# A nanobody against a Trp-rich bacterial protein

A tryptophan in one of its strands marks this site on the target, a bacterial TIGR02450 family Trp-rich protein. The site also includes an acidic stretch running from a helix into a loop.

Target sequence: MPIDPHTLHGSKWTAVTPQQPEKHFMVVKVEHDAFDTRKVLRITLEAVWTHRRCTLPWRELMDEACWRHGWL

Starting nanobody (VHH) sequence: QVQLVESGGALVQPGGSLRLSCAASGFTFPINIMRWYRQAPGKEREWVAGINLKTGRTSYEDSVEGRFTISRDDARNTVYLQMNSLKPEDTAVYYCAAIVRGQFNGMPTYWGQGTQVTVSS

Here is the predicted structure of the unmutated complex.
């Protein structure tokens, strides 16, 4: 499914193969290119339960082997 | 300790095919997801394909879908990337990466050294 990177902030995600207790995530930050400020580069996911964060290139959310949109 | 070794990179003509291999060894815990990434000169490393080793689900970046196929051979602890209809824009160093249980979800923990694929016109 296509993802509009400009709608990613605050979006909810589920890890397909979760490690307990980290199943549900939210995009808490969106990084844009320094030169082309409309271009989204990376997002930061926060695990809902543990509050751990990681930053990854936004297109990796399109990897359905790893992520599903929504809290499922 | 997990090691990932890629092989199969070569010089091919446009329209050609290659199969890349990623052999995994040394792991004592489940690998959840294997991915292929690529990095062309002067560009950032980009995700290409993924396979969930628990569910069998595969996924592909849009520009390679229909041309590339990720698969696995559990007996050999190896993941493959079959690349068909290769184009000059597929030229890159290809890396495999593993996402393991016990690490942050969605973050590769282990990376291979890479294998060069060159599609020359």
């Amino acid at each position: 499914m296509p993802i509009d990177p400009h709608t990613l902030h605050g979006s909810k995600w589920t890890a397909v193969t979760p490690q307990q207790p980290e199943k549900h995530f939210m995009v808490v930050k969106v990084e844009h290119d320094a030169f082309d400020t409309r271009k989204v580069l990376r997002i930061t996911l926060e695990a809902v339960w543990t509050h751990r964060r990681c930053t990854l290139p936004w297109r990796e959310l399109m990897d359905e082997a790893c992520w599903r949109h929504g809290w499922l | 300790q997990v090691q990932l070794v890629e092989s199969g990179g070569a010089l091919v003509q446009p329209g050609g095919s290659l199969r890349l291999s990623c052999a995994a060894s040394g792991f004592t815990f489940p690998i959840n997801i294997m991915r292929w990434y690529r990095q062309a000169p002067g560009k950032e490393r980009e995700w290409v394909a993924g396979i969930n080793l628990k569910t069998g689900r595969t996924s592909y970046e849009d520009s390679v879908e229909g041309r590339f196929t990720i698969s696995r051979d559990d007996a050999r602890n190896t993941v493959y990337l079959q690349m068909n209809s290769l184009k000059p824009e597929d030229t890159a160093v290809y890396y495999c990466a593993a996402i393991v249980r016990g690490q942050f979800n969605g973050m590769p923990t282990y990376w291979g050294q890479g294998t060069q694929v060159t599609v020359s016109s």

All structures and outcomes are computed, not measured: each effect comes from comparing how predicted interfaces rank. Each mutant is built from and judged against the incumbent, the best design so far. Numbering is sequential along each chain, without an antibody scheme.

## CDR3 and CDR2 across the strands and loops

The first mutant is K54→A + F104→Y. Binder K54 rests on target T17, while F104, in CDR3, lies against target strand residues F25, R52, R53 and C54. The pair is predicted to be deleterious. No reliable pose emerges, and neither change can be blamed alone.

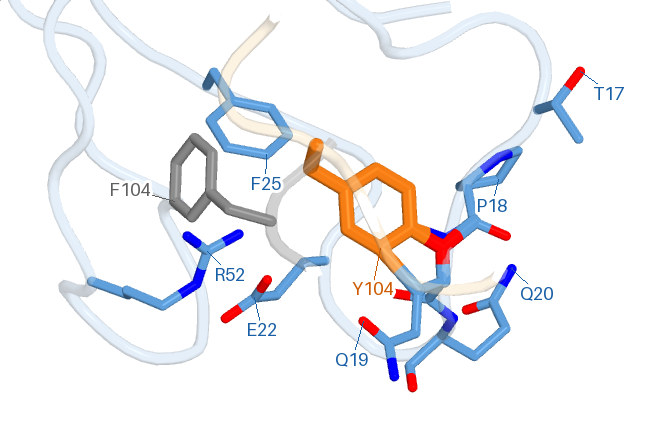
F104→Y near target Q19, F25 and R52, with the old side chain gray, the new one orange and target residues blue. Only one of the repeated predictions is pictured each time, with dashes for its possible hydrogen bonds; the text goes by what most predictions agree on, which may be fewer bonds.

S59→Y + F104→T alters the same phenylalanine and a CDR2 serine that hydrogen-bonds to target D63 and packs against D63 and E64. This is also predicted to be deleterious. The placement is uncertain; crowding at the acidic loop and loss of the ring at 104 are both plausible causes.

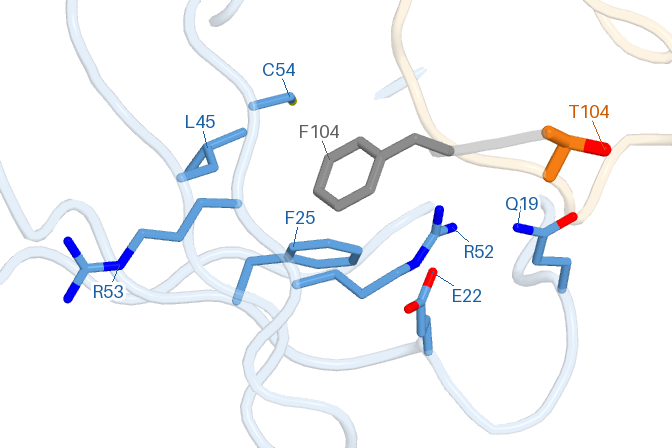
F104→T, laid onto the incumbent's pose, beside target F25, R52, R53 and C54.

S59→K + F104→I puts a long cation in place of that serine and a branched hydrocarbon in place of the ring. The predicted effect is deleterious. With no dependable pose, nothing shows that lysine can use the nearby target acids.

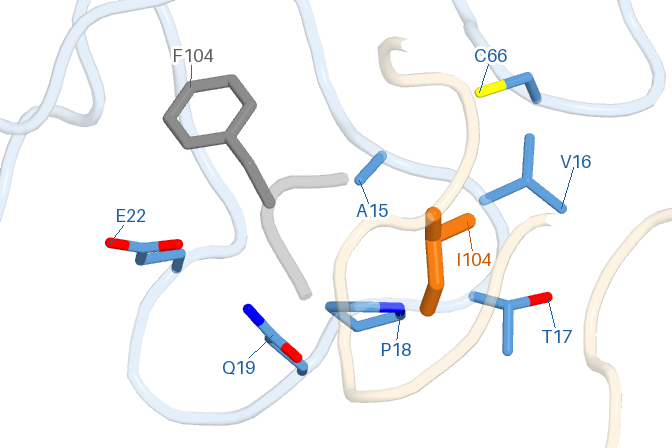
F104→I, laid onto the incumbent's pose, near target A15, T17, Q19 and C66.

## CDR3 around target Q19, F25 and W67

Q103→G removes the side chain of a binder residue whose backbone hydrogen-bonds to target Q19. The change is predicted to be beneficial and is carried forward. The backbone bond survives, although binder F104 loses contact with target F25. The contacts do not explain the gain; glycine may let the loop turn more easily.

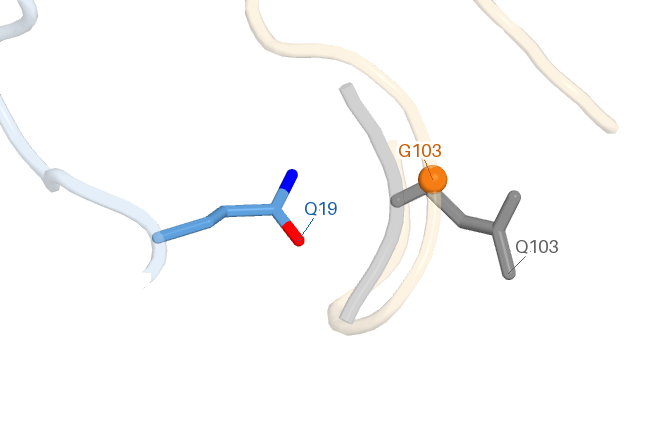
Q103→G beside target Q19.

N105→H replaces a binder asparagine that, in the new incumbent, sits against target A15, F25 and W67. Predicted to be beneficial, this mutant becomes the incumbent. Histidine packs against target A15, T17, C66 and W67 and hydrogen-bonds to the backbones of T17 and C66, while binder F104 regains target F25. The imidazole probably suits this spot because it combines a flat packing face with polar nitrogens that reach both loops.

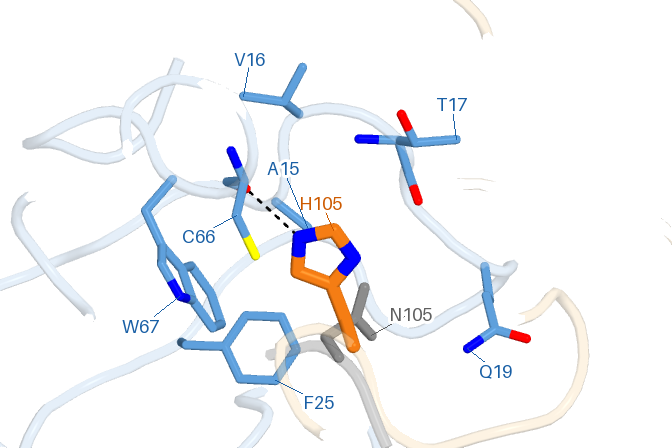
N105→H among target A15, T17, F25, C66 and W67.

R101→T shortens a binder arginine that only grazes target Q19. It is predicted to be deleterious. Threonine grazes Q19 too, so direct contacts leave the result unexplained.

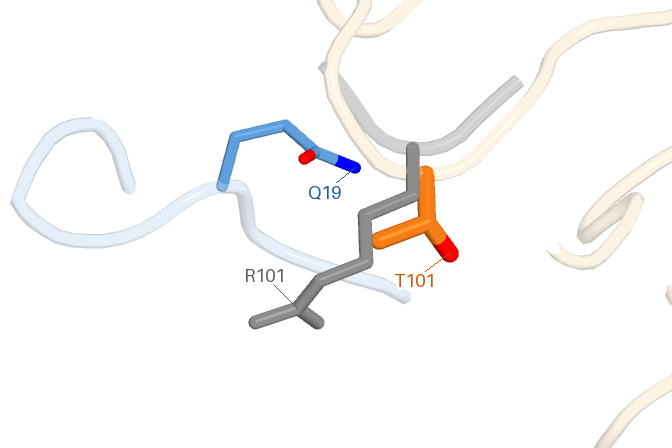
R101→T beside target Q19.

G103→N + F104→L changes the binder glycine, which lightly touches target Q19 and R52, and the phenylalanine on the strand patch. The combination is predicted to be strongly deleterious. No trustworthy pose results, possibly because loop freedom and aromatic packing are reduced together.

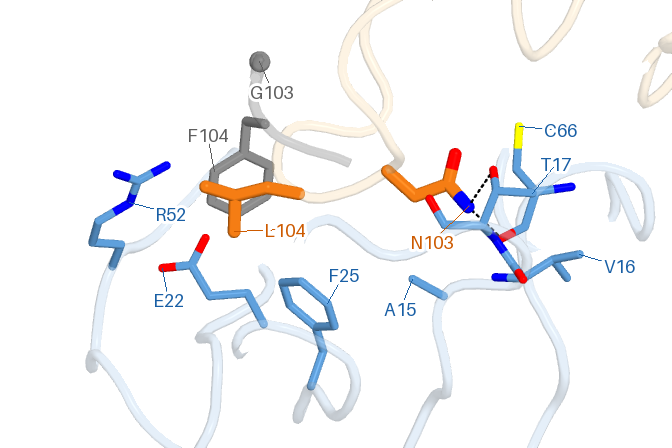
G103→N + F104→L near target T17, E22, F25 and R52.

F104→E changes only the binder ring that covers target F25, R52, R53 and C54. The prediction is strongly deleterious, and the pose is unresolved. Although the target arginines might seem to invite an acid, the patch appears to prefer a broad nonpolar face.

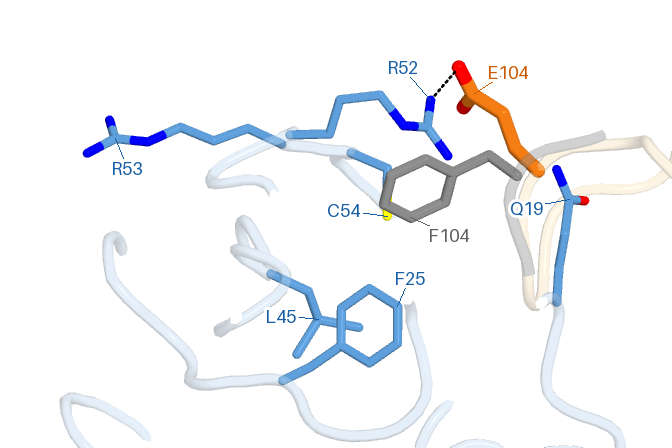
F104→E beside target F25, R52, R53 and C54.

F104→P + H105→P replaces both that ring and the binder histidine bonded to target T17 and C66. This mutant is predicted to be strongly deleterious. Binder P104 merely brushes target Q19 and R52, P105 packs only against target F25, and a salt bridge between binder E44 and target R42 disappears. Prolines offer less reach and no hydrogen-bond donor, and probably reshape the loop.

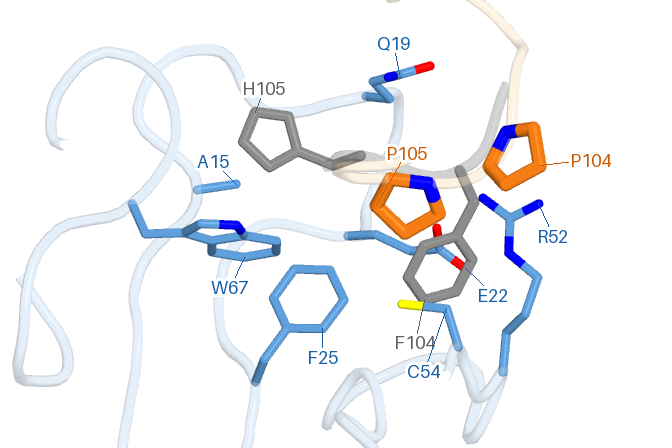
F104→P + H105→P near target Q19, F25, R52 and W67.

## CDR1 and CDR2 at the acidic stretch

R35→L exchanges the CDR1 arginine that forms salt bridges with target E60 and D63. A strongly deleterious effect is predicted. The binder cannot be placed reliably, probably because leucine leaves those carboxylates without their positive partner.

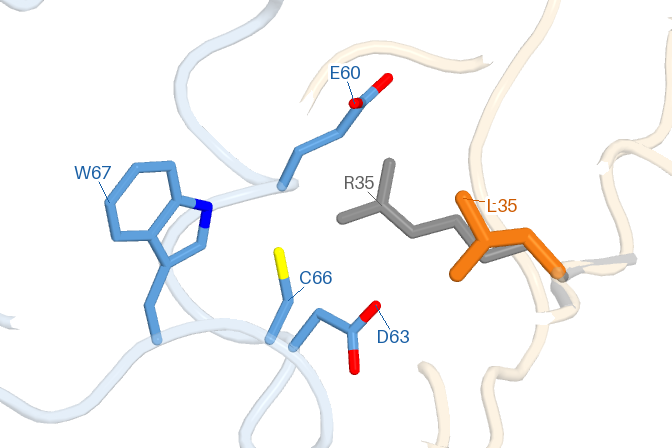
R35→L, laid onto the incumbent's pose, near target E60, D63, C66 and W67.

S59→V changes, by itself, the binder serine that bonds to target D63 and touches E64. It is predicted to be strongly deleterious, and no convincing pose remains. Valine lacks the hydroxyl and adds a branch. Together with the tyrosine and lysine mutants, this suggests that the position needs both small size and a hydrogen-bond donor.

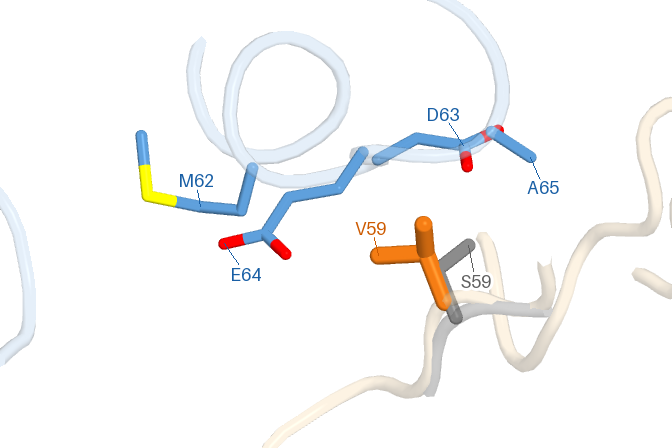
S59→V, laid onto the incumbent's pose, beside target M62, D63, E64 and A65.

## CDR2 near target V16 and CDR3 near target C54

In T55→V + M107→V, the binder threonine scarcely reaches target V16, and the methionine leans on target C54. The pair is predicted to be beneficial, and both changes enter the incumbent. Each valine keeps its predecessor's contact, while binder R57 loses its salt bridge to target E64. These contacts do not account for the gain, and neither change can take sole credit.

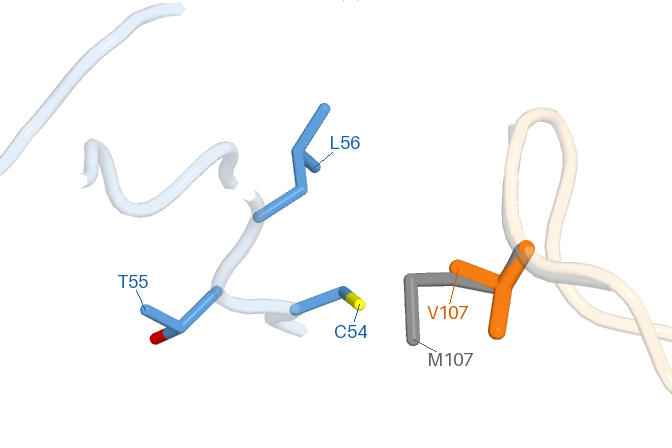
M107→V beside target C54, T55 and L56.

N52→M replaces a CDR2 asparagine that hydrogen-bonds to target T17 and the backbone of A65, and also packs against A65. The change is predicted to be strongly deleterious. The pose becomes uncertain, plausibly because a longer, nonpolar side chain cannot reproduce the amide's link between the target loops.

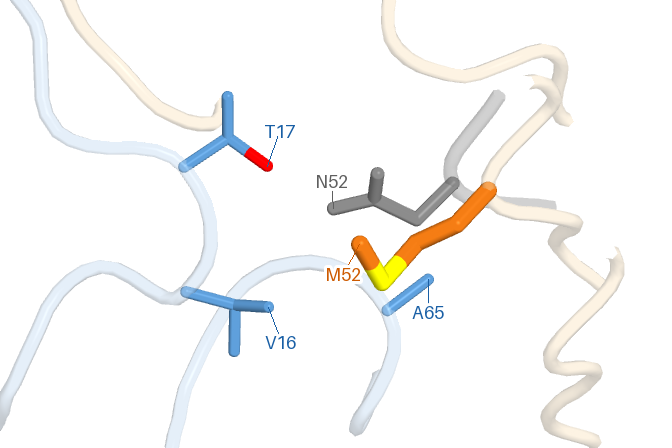
N52→M among target V16, T17 and A65.

F104→L, now made alone, substitutes for the binder ring on target F25, R52, R53 and C54. It is predicted to be deleterious. Leucine holds R52 and C54 but gives up F25 and R53, which suggests that a hydrophobic side chain also needs the ring's breadth to span this patch.

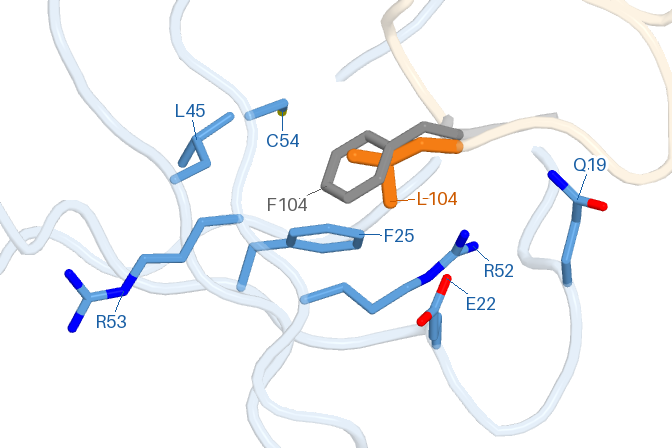
F104→L beside target F25, R52, R53 and C54.

G106→W adds an indole where the binder glycine skims target E60, C66 and W67. The predicted outcome is strongly deleterious. Tryptophan packs against target F25, C54 and W67, binder W47 gains a hydrogen bond to target D63, and binder H105 reaches target Q19. However, binder F104 loses target F25 and R53, so the added bulk seems to compete with a more valuable contact.

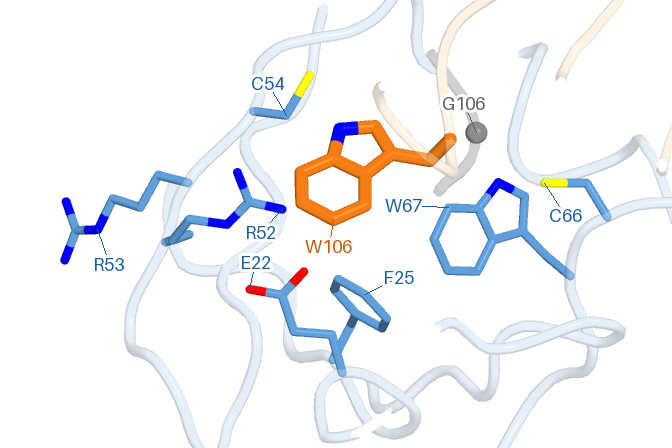
G106→W among target F25, R53, C54 and W67.

R57→Y replaces a binder arginine that lies against target E64 and A65, close to the like charge of target R68. This is predicted to be neutral, and the incumbent stays. Tyrosine contacts target V16, A65 and R68, but target T17 loses its hydrogen bond with binder N52 and its packing with binder H105. Those losses may offset any relief from charge repulsion.

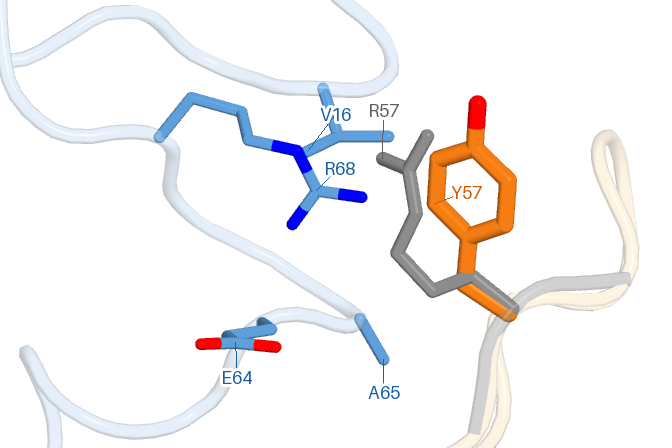
R57→Y among target V16, E64, A65 and R68.

## The whole interface

The top-ranked design of the series carries T55→V + Q103→G + N105→H + M107→V. Together these are predicted to be strongly beneficial relative to the start, and the interface is modelled with confidence.

Final sequence: QVQLVESGGALVQPGGSLRLSCAASGFTFPINIMRWYRQAPGKEREWVAGINLKVGRTSYEDSVEGRFTISRDDARNTVYLQMNSLKPEDTAVYYCAAIVRGGFHGVPTYWGQGTQVTVSS

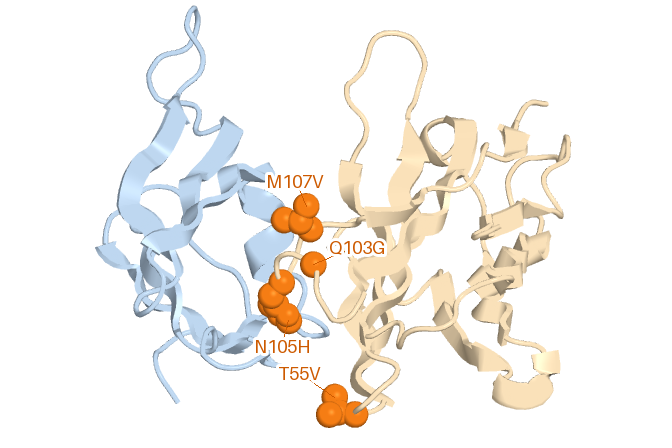
The final complex, with the target pale blue, the binder pale orange and side chains that differ from the start as orange spheres.

At the target's acidic stretch, the predictions favor precise polar partners: binder R35 for target E60 and D63, and the small hydroxyl of binder S59 for D63. Binder N52 supplies a short amide between target T17 and A65. Nonpolar replacements are disfavored at all three positions. Binder framework residues Y37, E44 and W47 add contacts whose importance is untested.

In CDR3, the predictions favor phenylalanine at 104 across the strand patch, and histidine at 105, which in the final model packs against target W67 and bonds to the C66 backbone. They also favor glycine at 103 and 106, arginine at 101 and, as a pair, valines at binder 55 and 107. Binder position 57 accepts arginine or tyrosine. The models argue against a smaller or acidic residue at 104, paired prolines at 104 and 105, and bulk at 106 that gains contacts at the expense of F104.